Designing an antibody Fv against a DUF3892 domain-containing protein

The target is a DUF3892 domain-containing protein from the Bacteroidota/Chlorobiota group.

Target sequence: MAEYRISGVWKNSDGVITAYAFHTVTGPNKLTRAQKKTKAEAIATVELKGNHTITWLWNYKTSRFELGEKVTVVGTGNNKYLRSNPDNQLTDNLGHLINFDWIAP

Starting Fv, numbered sequentially along each chain: VH: QVQLQQSAAELARPGASVKMSCKASGYNFIMYSMHWVKQRPGQGLEWIGYILALVDLIEYNQNFKDKTTLTADKSSSTAYMQLNSLTSEDSAVYYCARLNPRGALDYWGQGTLVTVSA VL: DIVLTQSPASLAVSLGQRATISCRASESLLKDGRIVLNWFQQTPGQPPKLLIYGASNLFSGVPARFSGSGSGTDFSLNIHPMEEDDTAMYFCQQAKRLPFTFGGGTKLEIK

Modelled complex:
Amino acid sequence: MAEYRISGVWKNSDGVITAYAFHTVTGPNKLTRAQKKTKAEAIATVELKGNHTITWLWNYKTSRFELGEKVTVVGTGNNKYLRSNPDNQLTDNLGHLINFDWIAP
Amino acid sequence: QVQLQQSAAELARPGASVKMSCKASGYNFIMYSMHWVKQRPGQGLEWIGYILALVDLIEYNQNFKDKTTLTADKSSSTAYMQLNSLTSEDSAVYYCARLNPRGALDYWGQGTLVTVSA
Amino acid sequence: DIVLTQSPASLAVSLGQRATISCRASESLLKDGRIVLNWFQQTPGQPPKLLIYGASNLFSGVPARFSGSGSGTDFSLNIHPMEEDDTAMYFCQQAKRLPFTFGGGTKLEIK
Repeated sequence: MAEYRISGVWKNSDGVITAYAFHTVTGPNKLTRAQKKTKAEAIATVELKGNHTITWLWNYKTSRFELGEKVTVVGTGNNKYLRSNPDNQLTDNLGHLINFDWIAP
Repeated sequence: QVQLQQSAAELARPGASVKMSCKASGYNFIMYSMHWVKQRPGQGLEWIGYILALVDLIEYNQNFKDKTTLTADKSSSTAYMQLNSLTSEDSAVYYCARLNPRGALDYWGQGTLVTVSA
Repeated sequence: DIVLTQSPASLAVSLGQRATISCRASESLLKDGRIVLNWFQQTPGQPPKLLIYGASNLFSGVPARFSGSGSGTDFSLNIHPMEEDDTAMYFCQQAKRLPFTFGGGTKLEIK
């Protein structure tokens, strides 16, 4: 059983998320550095039984990260994707997270 | 004014380690990756790697993965590079440079000269 | 790794004339609709200075006599008119994928 945070994403020119920045929770208020996971790696991590993944949202006003929403895998086979927020909003694909394409290629 | 101020030149023996710094000012340090570049006379420019201090995301050129360690201190807006197990091949000028959202290394530090001699 | 081949290795140009430096990439430098080829100038004892980003965009504070062009794998830096202060090394660099790579450089001097 492991607990993760997702702090940001990489996107292609069509706005499709290609990778995710993962952190492993190692203790109270302790996270590992970001590890870039491909979409396939991220899906495998999130859907493993016993794992718990939450978005980690950068607040520009406070200059701090805040806990966000639970992340789940939706779809089957090659159509799987990561989603936050169970209400099926278009933003549920984690597109609202920091886009690292322009600051961390 | 964006400025990157690097630490002073280092003189070291083979087998030793050196740690150099790159202090950033004039922009939000944690929101831009800091890149490191090696330049030996007559051998051009080699990209070493970067760190994004926001989340400590680090990427290395595979040729430098076992040679270098990148770190950052958010509170002082300073990036660090440590070179280990020094040899004469490590004698070079080392630059830090900021990557902007357009994919360009737009501001560079003045360089830190490392000289490795027996 | 993406290989960047610059030519010529050395170039001498008379004051007021046009200098042209070429950079050829081992693959297309198009990434997500953007060309990610940059040009740098380096004078002795100084760090590289960004001149052109995205093949053709002039960086802030760079004189208009510098220009860049090209697409796909073939790129050029042009300097017209050539001035004494333009004596330097020039490097192209790609930011399409890691590791970032640089061309071997072109030494430009006054004829």

All structures and binding outcomes here come from computation, and none has been measured.

1. Q: Heavy Leu99 rests on target Pro105, while light Asp32 touches target Asn12 and Ser13 and hydrogen-bonds to the latter's backbone. What do heavy L99F and light D32N do? A: They are predicted to improve binding, and this variant becomes the parent sequence. Heavy Phe99 adds target Trp102, and light Asn32 adds a hydrogen bond to the backbone of target Lys11, though heavy Met31 loosens from target Tyr60. Either new contact could explain the gain.

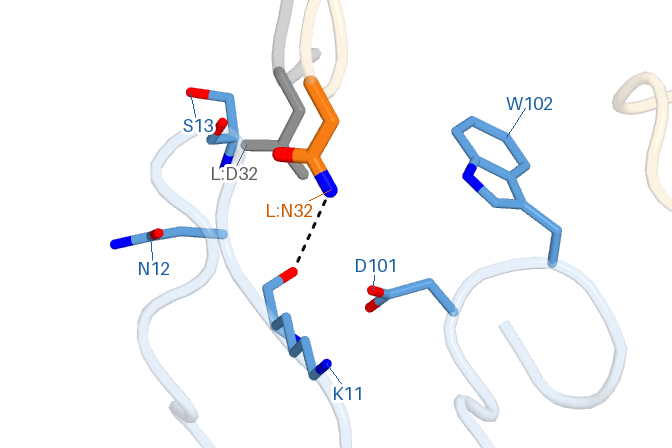
Light D32N near target Lys11, Asn12 and Ser13, with the old side chain gray, the new one orange and target residues blue. Each close-up shows one of several predicted models, with close polar atoms joined by dashes; the text counts only contacts that most of the models share.

2. Q: Light Leu98 lies against target Pro105. How does light L98E fare? A: It scores far below the parent sequence. The glutamate finds no lasting contact, and heavy Tyr50 loses its packing and hydrogen bond with target Pro105. A charged group is probably a poor partner for the nonpolar proline ring.

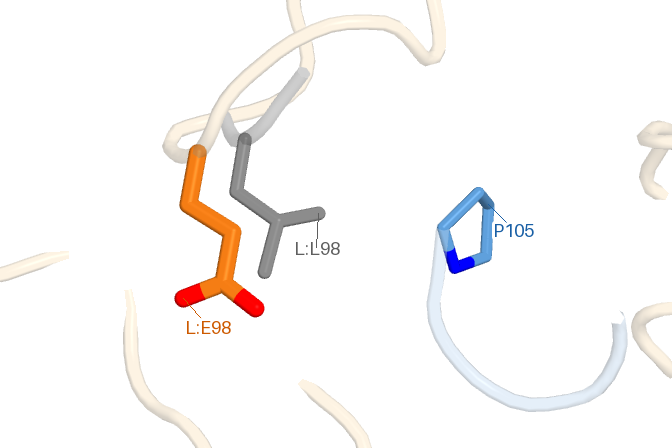
Light L98E beside target Pro105.

3. Q: Light Lys31 leans on target Trp102. What follows from light K31N? A: The variant ranks worse. Asparagine still touches the tryptophan, so the cost may lie in losing a long, positive side chain near target Asp101.

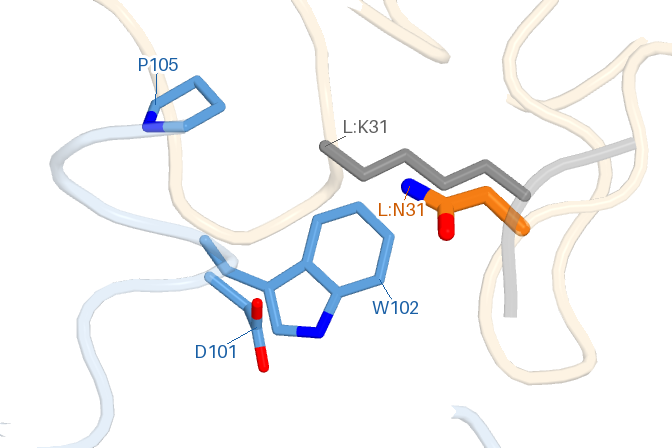
Light K31N with target Asp101, Trp102 and Pro105.

4. Q: Heavy Leu57 contacts target Trp10 and Ala34, and heavy Gly103 grazes target Trp102. What happens with heavy L57M and G103S? A: The modelled interface deteriorates sharply. Heavy Met57 adds target Phe100 and Ala104, but heavy Ser103 holds no stable contact and heavy Phe99 loses target Trp102. The loop may need glycine's flexibility, or methionine may fit less well despite touching more.

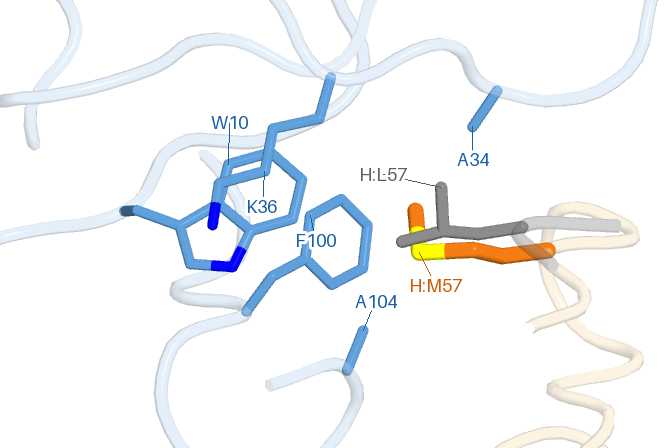
Heavy L57M among target Trp10, Ala34, Phe100 and Ala104.

5. Q: Heavy Met31 only brushes target Trp58, Tyr60 and Ile103, while heavy Pro101 sits on target Trp102. Where do heavy M31F and P101R lead? A: This variant scores above the parent sequence and replaces it. Heavy Phe31 settles on target Trp58, heavy Arg101 meets target Ile103, and heavy Leu54 gains target Phe100. Firmer aromatic packing is a plausible reason, though the replacements are not separated.

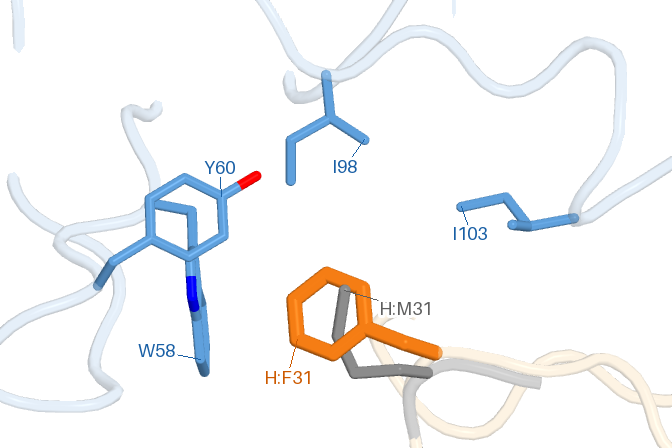
Heavy M31F near target Trp58, Tyr60 and Ile103.

6. Q: Heavy Arg101 touches target Ile103, and light Phe100 touches target Pro105. What is the effect of heavy R101Q with light F100L? A: By the model, the variant is less likely to bind. Heavy Gln101 only skims the target, light Leu100 has no consistent partner, and heavy Phe99, light Lys31 and light Val36 all leave target Trp102. The shorter side chains may give this stretch too little support.

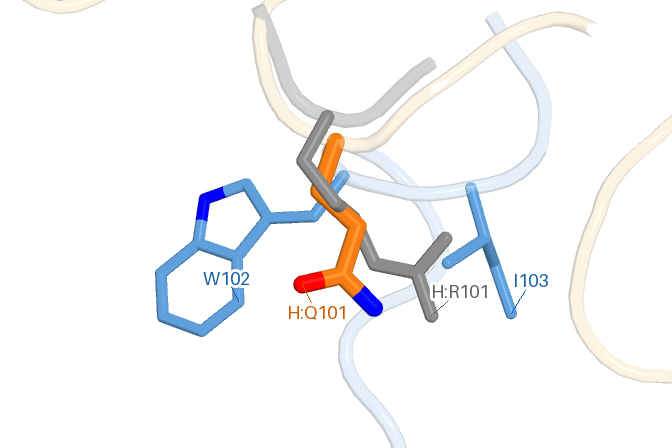
Heavy R101Q beside target Trp102 and Ile103.

7. Q: Heavy Leu52 now packs against target Ile103. What does heavy L52F bring? A: The modelled interface improves, giving a new parent sequence. The ring spans target Phe100, Ile103 and Ala104. This wider nonpolar cover apparently outweighs two lost hydrogen bonds, from the heavy Ser33 backbone to target Ile103 and from light Asn32 to target Lys11.

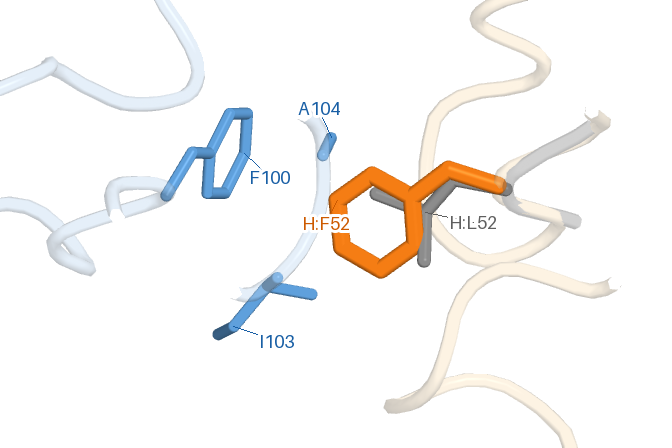
Heavy L52F with target Phe100, Ile103 and Ala104.

8. Q: Heavy Val55 nestles among target His23, Ala34, Phe65 and Phe100, bonding backbone to backbone with that alanine, and heavy Ile58 touches target Arg33. How do heavy V55Y and I58W compare? A: They rank far worse. The model cannot place this Fv reliably, so its contacts are unknown. Tyrosine may overfill the valine's pocket, although the tryptophan could also be responsible.

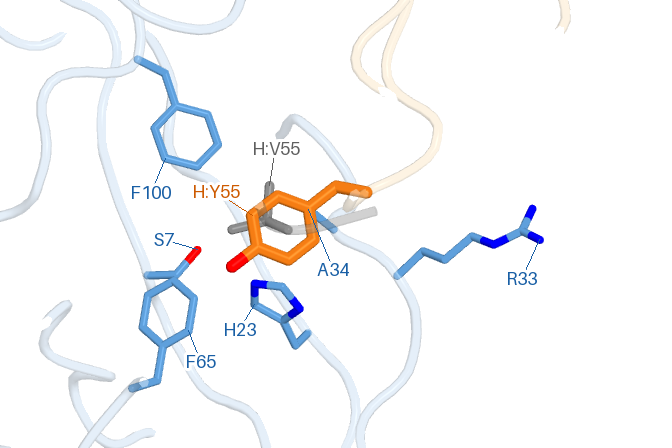
Heavy V55Y with target His23, Ala34, Phe65 and Phe100.

9. Q: Light Lys31 still lies along target Trp102. What about a nonpolar replacement, light K31L? A: It is predicted to impair binding. Leucine keeps the tryptophan contact, as asparagine does, which again suggests that lysine offers something beyond packing, probably its charge.

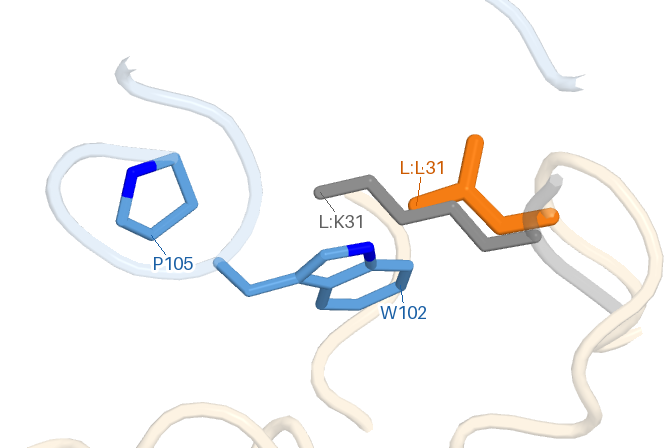
Light K31L near target Trp102 and Pro105.

10. Q: Heavy Ser33 hydrogen-bonds to the backbone of target Ile103, and heavy Phe52 covers target Phe100, Ile103 and Ala104. What comes of heavy S33A and F52D? A: The model finds this variant much less likely to bind and settles on no dependable placement. Removing a hydroxyl while putting a charge against a nonpolar patch is the likely cause.

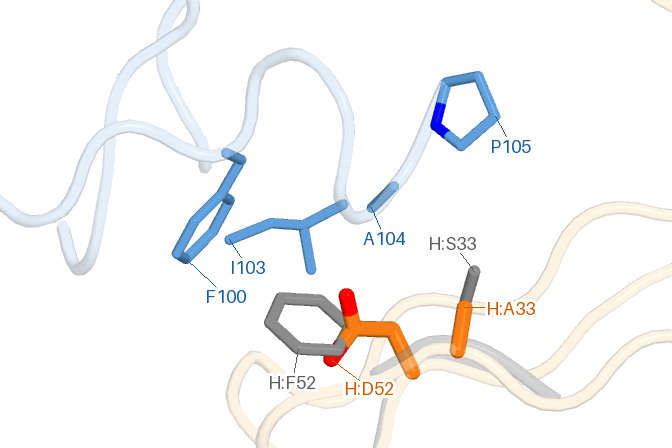
Heavy F52D and S33A, overlaid on the parent's pose, with target Phe100, Ile103, Ala104 and Pro105.

11. Q: Light Asn32 now touches target Asn12 and hydrogen-bonds to target Asp101, while light Leu98 meets target Pro105. Do light N32K and L98V change the ranking? A: The variant scores about level, and the parent sequence stays. Light Lys32 forms a salt bridge with target Asp101, but light Val98 hardly reaches the proline. A gain and a loss may cancel.

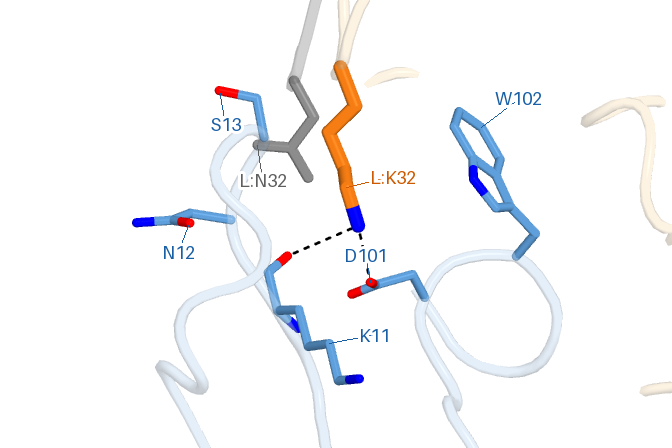
Light N32K near target Asn12, Ser13 and Asp101.

12. Q: Heavy Arg101 contacts target Ile103, and light Asn32 contacts target Asn12 and Asp101. What if heavy R101P and light N32D restore the starting residues? A: Predicted binding is essentially unchanged, and the parent sequence is kept. Heavy Pro101 returns to target Trp102 as heavy Phe99 leaves it, and light Asp32 touches target Ser13, close to the like charge of target Asp101. This hints that the gains in variants 1 and 5 owe more to their phenylalanines, though offsetting effects are possible.

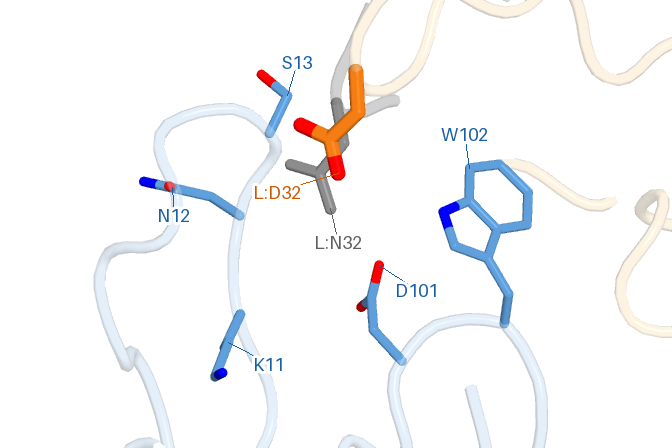
Light N32D near target Asn12, Ser13 and Asp101.

13. Q: Heavy Val55 occupies the pocket of target His23, Ala34, Phe65 and Phe100, and heavy Leu57 rests on target Trp10 and Ala34. How do heavy V55L and L57A perform? A: They score well below the parent sequence. Heavy Leu55 reaches target Ser7 and Ile98 but lacks the backbone bond to target Ala34, and heavy Ala57 loses target Trp10. The Fv shifts, and heavy Tyr50 gives up its hydrogen bonds to target Ala104 and Pro105. Side-chain size in this loop seems to set how the whole Fv sits.

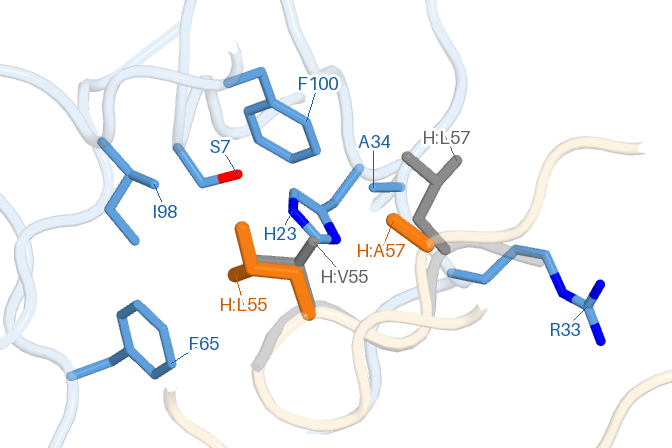
Heavy V55L and L57A among target Ser7, His23, Ala34, Phe65, Ile98 and Phe100.

14. Q: Heavy Leu54 touches target Trp58 and Phe65, and heavy Phe99 touches target Trp102 and Pro105. What results from heavy L54R and F99Y? A: The pair is predicted to impair binding severely. Both positions keep their partners, while heavy Arg54 adds a hydrogen bond to target Tyr60 and heavy Tyr99 adds target Ile103. These contacts do not explain the drop, but burying polar groups may be costly.

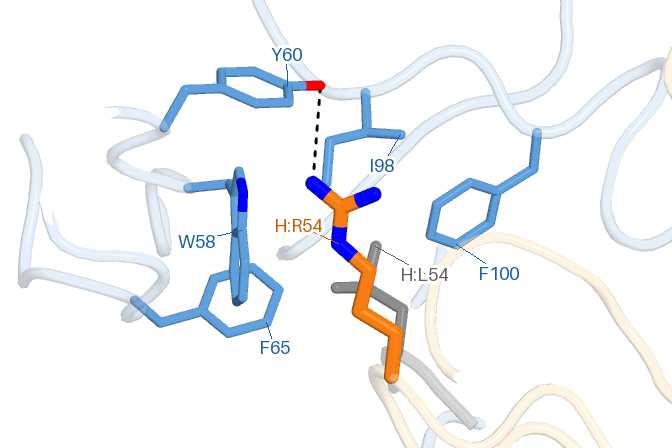
Heavy L54R with target Trp58, Tyr60 and Phe65.

15. Q: Heavy Ser33 bonds to the backbone of target Ile103. What does heavy S33A do alone? A: It ranks worse. Alanine makes only glancing contact, and heavy Phe99 trades target Trp102 for Ile103. The missing hydrogen bond probably explains the decline, and the steeper fall of variant 10 suggests that heavy F52D does harm of its own.

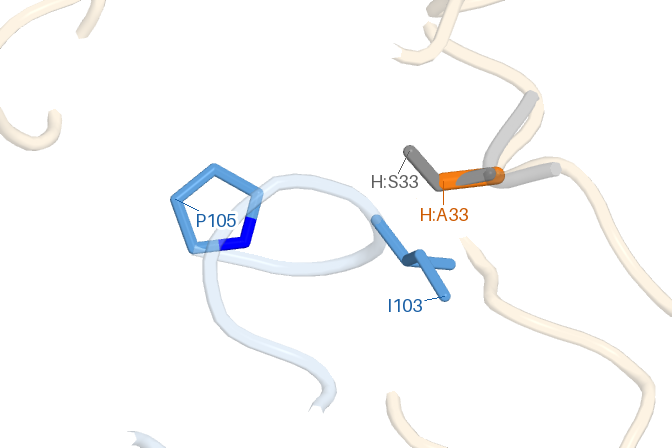
Heavy S33A beside target Ile103 and Pro105.

16. Q: Light Lys31 contacts target Trp102, and light Phe100 contacts target Pro105. Where do light K31V and F100M land? A: The modelled interface deteriorates greatly. Light Val31 retains the tryptophan, while light Met100 scarcely meets the proline. Losing the positive charge and losing the aromatic ring may both contribute.

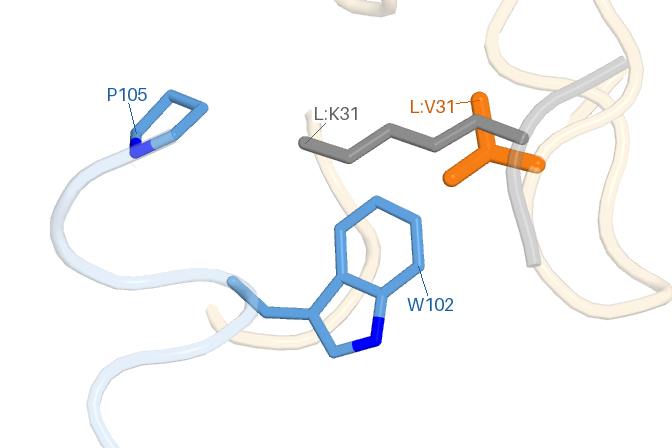
Light K31V near target Trp102 and Pro105.

17. Q: Heavy Ser33 hydrogen-bonds to target Ile103, and light Lys31 lies on target Trp102. What happens with heavy S33T and light K31R? A: The variant ranks better and becomes the parent sequence. Heavy Thr33 keeps the bond and adds packing against target Ile103 and Ala104. Light Arg31 keeps the tryptophan, which heavy Phe99 releases, and engages target Asp101 through a salt bridge and a backbone hydrogen bond. Each preserves the old chemistry and extends it, so either may supply the gain.

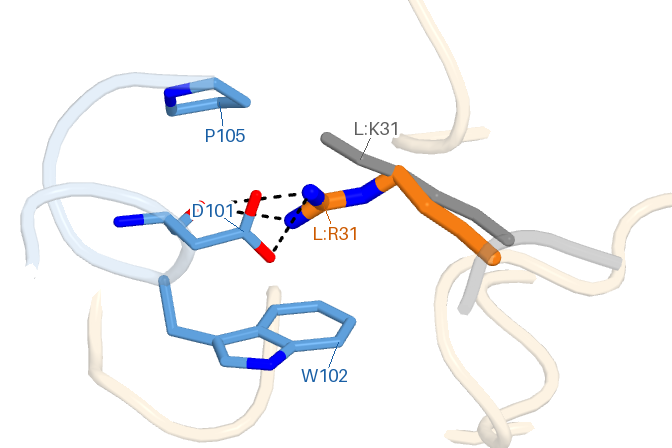
Light K31R with target Asp101, Trp102 and Pro105.

Variant 17 is the best overall, ranking far better than the start with a confidently predicted interface. It carries heavy M31F, S33T, L52F, L99F and P101R, and light K31R and D32N.

Final sequence: VH: QVQLQQSAAELARPGASVKMSCKASGYNFIFYTMHWVKQRPGQGLEWIGYIFALVDLIEYNQNFKDKTTLTADKSSSTAYMQLNSLTSEDSAVYYCARFNRRGALDYWGQGTLVTVSA VL: DIVLTQSPASLAVSLGQRATISCRASESLLRNGRIVLNWFQQTPGQPPKLLIYGASNLFSGVPARFSGSGSGTDFSLNIHPMEEDDTAMYFCQQAKRLPFTFGGGTKLEIK

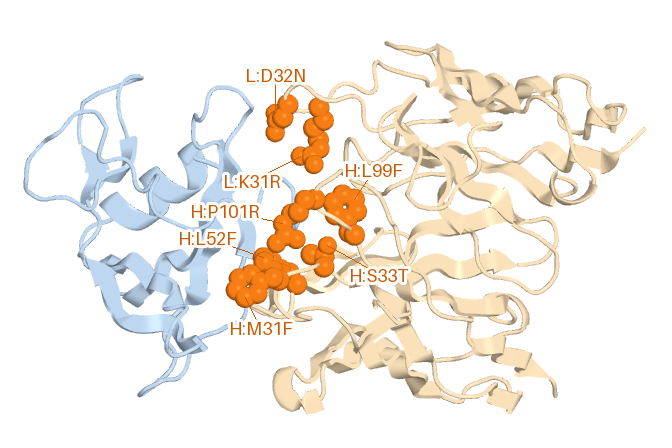
The final complex, with the target pale blue, the Fv pale orange and side chains that differ from the start as orange spheres.

The predictions favor a binder that encloses the target stretch from Phe100 to Pro105 in nonpolar side chains while hydrogen-bonding to its backbone. Heavy Phe52, the only gain shown by a single replacement, covers target Phe100, Ile103 and Ala104. Heavy Tyr50 and Phe99 surround target Pro105 together with light Leu98 and Phe100. A small hydroxyl side chain suits heavy position 33, and a long positive one suits light position 31, beside target Asp101 and Trp102.

On the neighboring surface, the model favors keeping heavy Phe31 and Leu54 against target Trp58, compact heavy Val55 in its pocket, and heavy Leu57 on target Trp10. Light position 32 and heavy position 101 appear more tolerant. Although much of the evidence comes from paired replacements, the predictions argue against charges at heavy positions 52 and 54 or light position 98, larger side chains at heavy position 55, and removal of the ring at light position 100.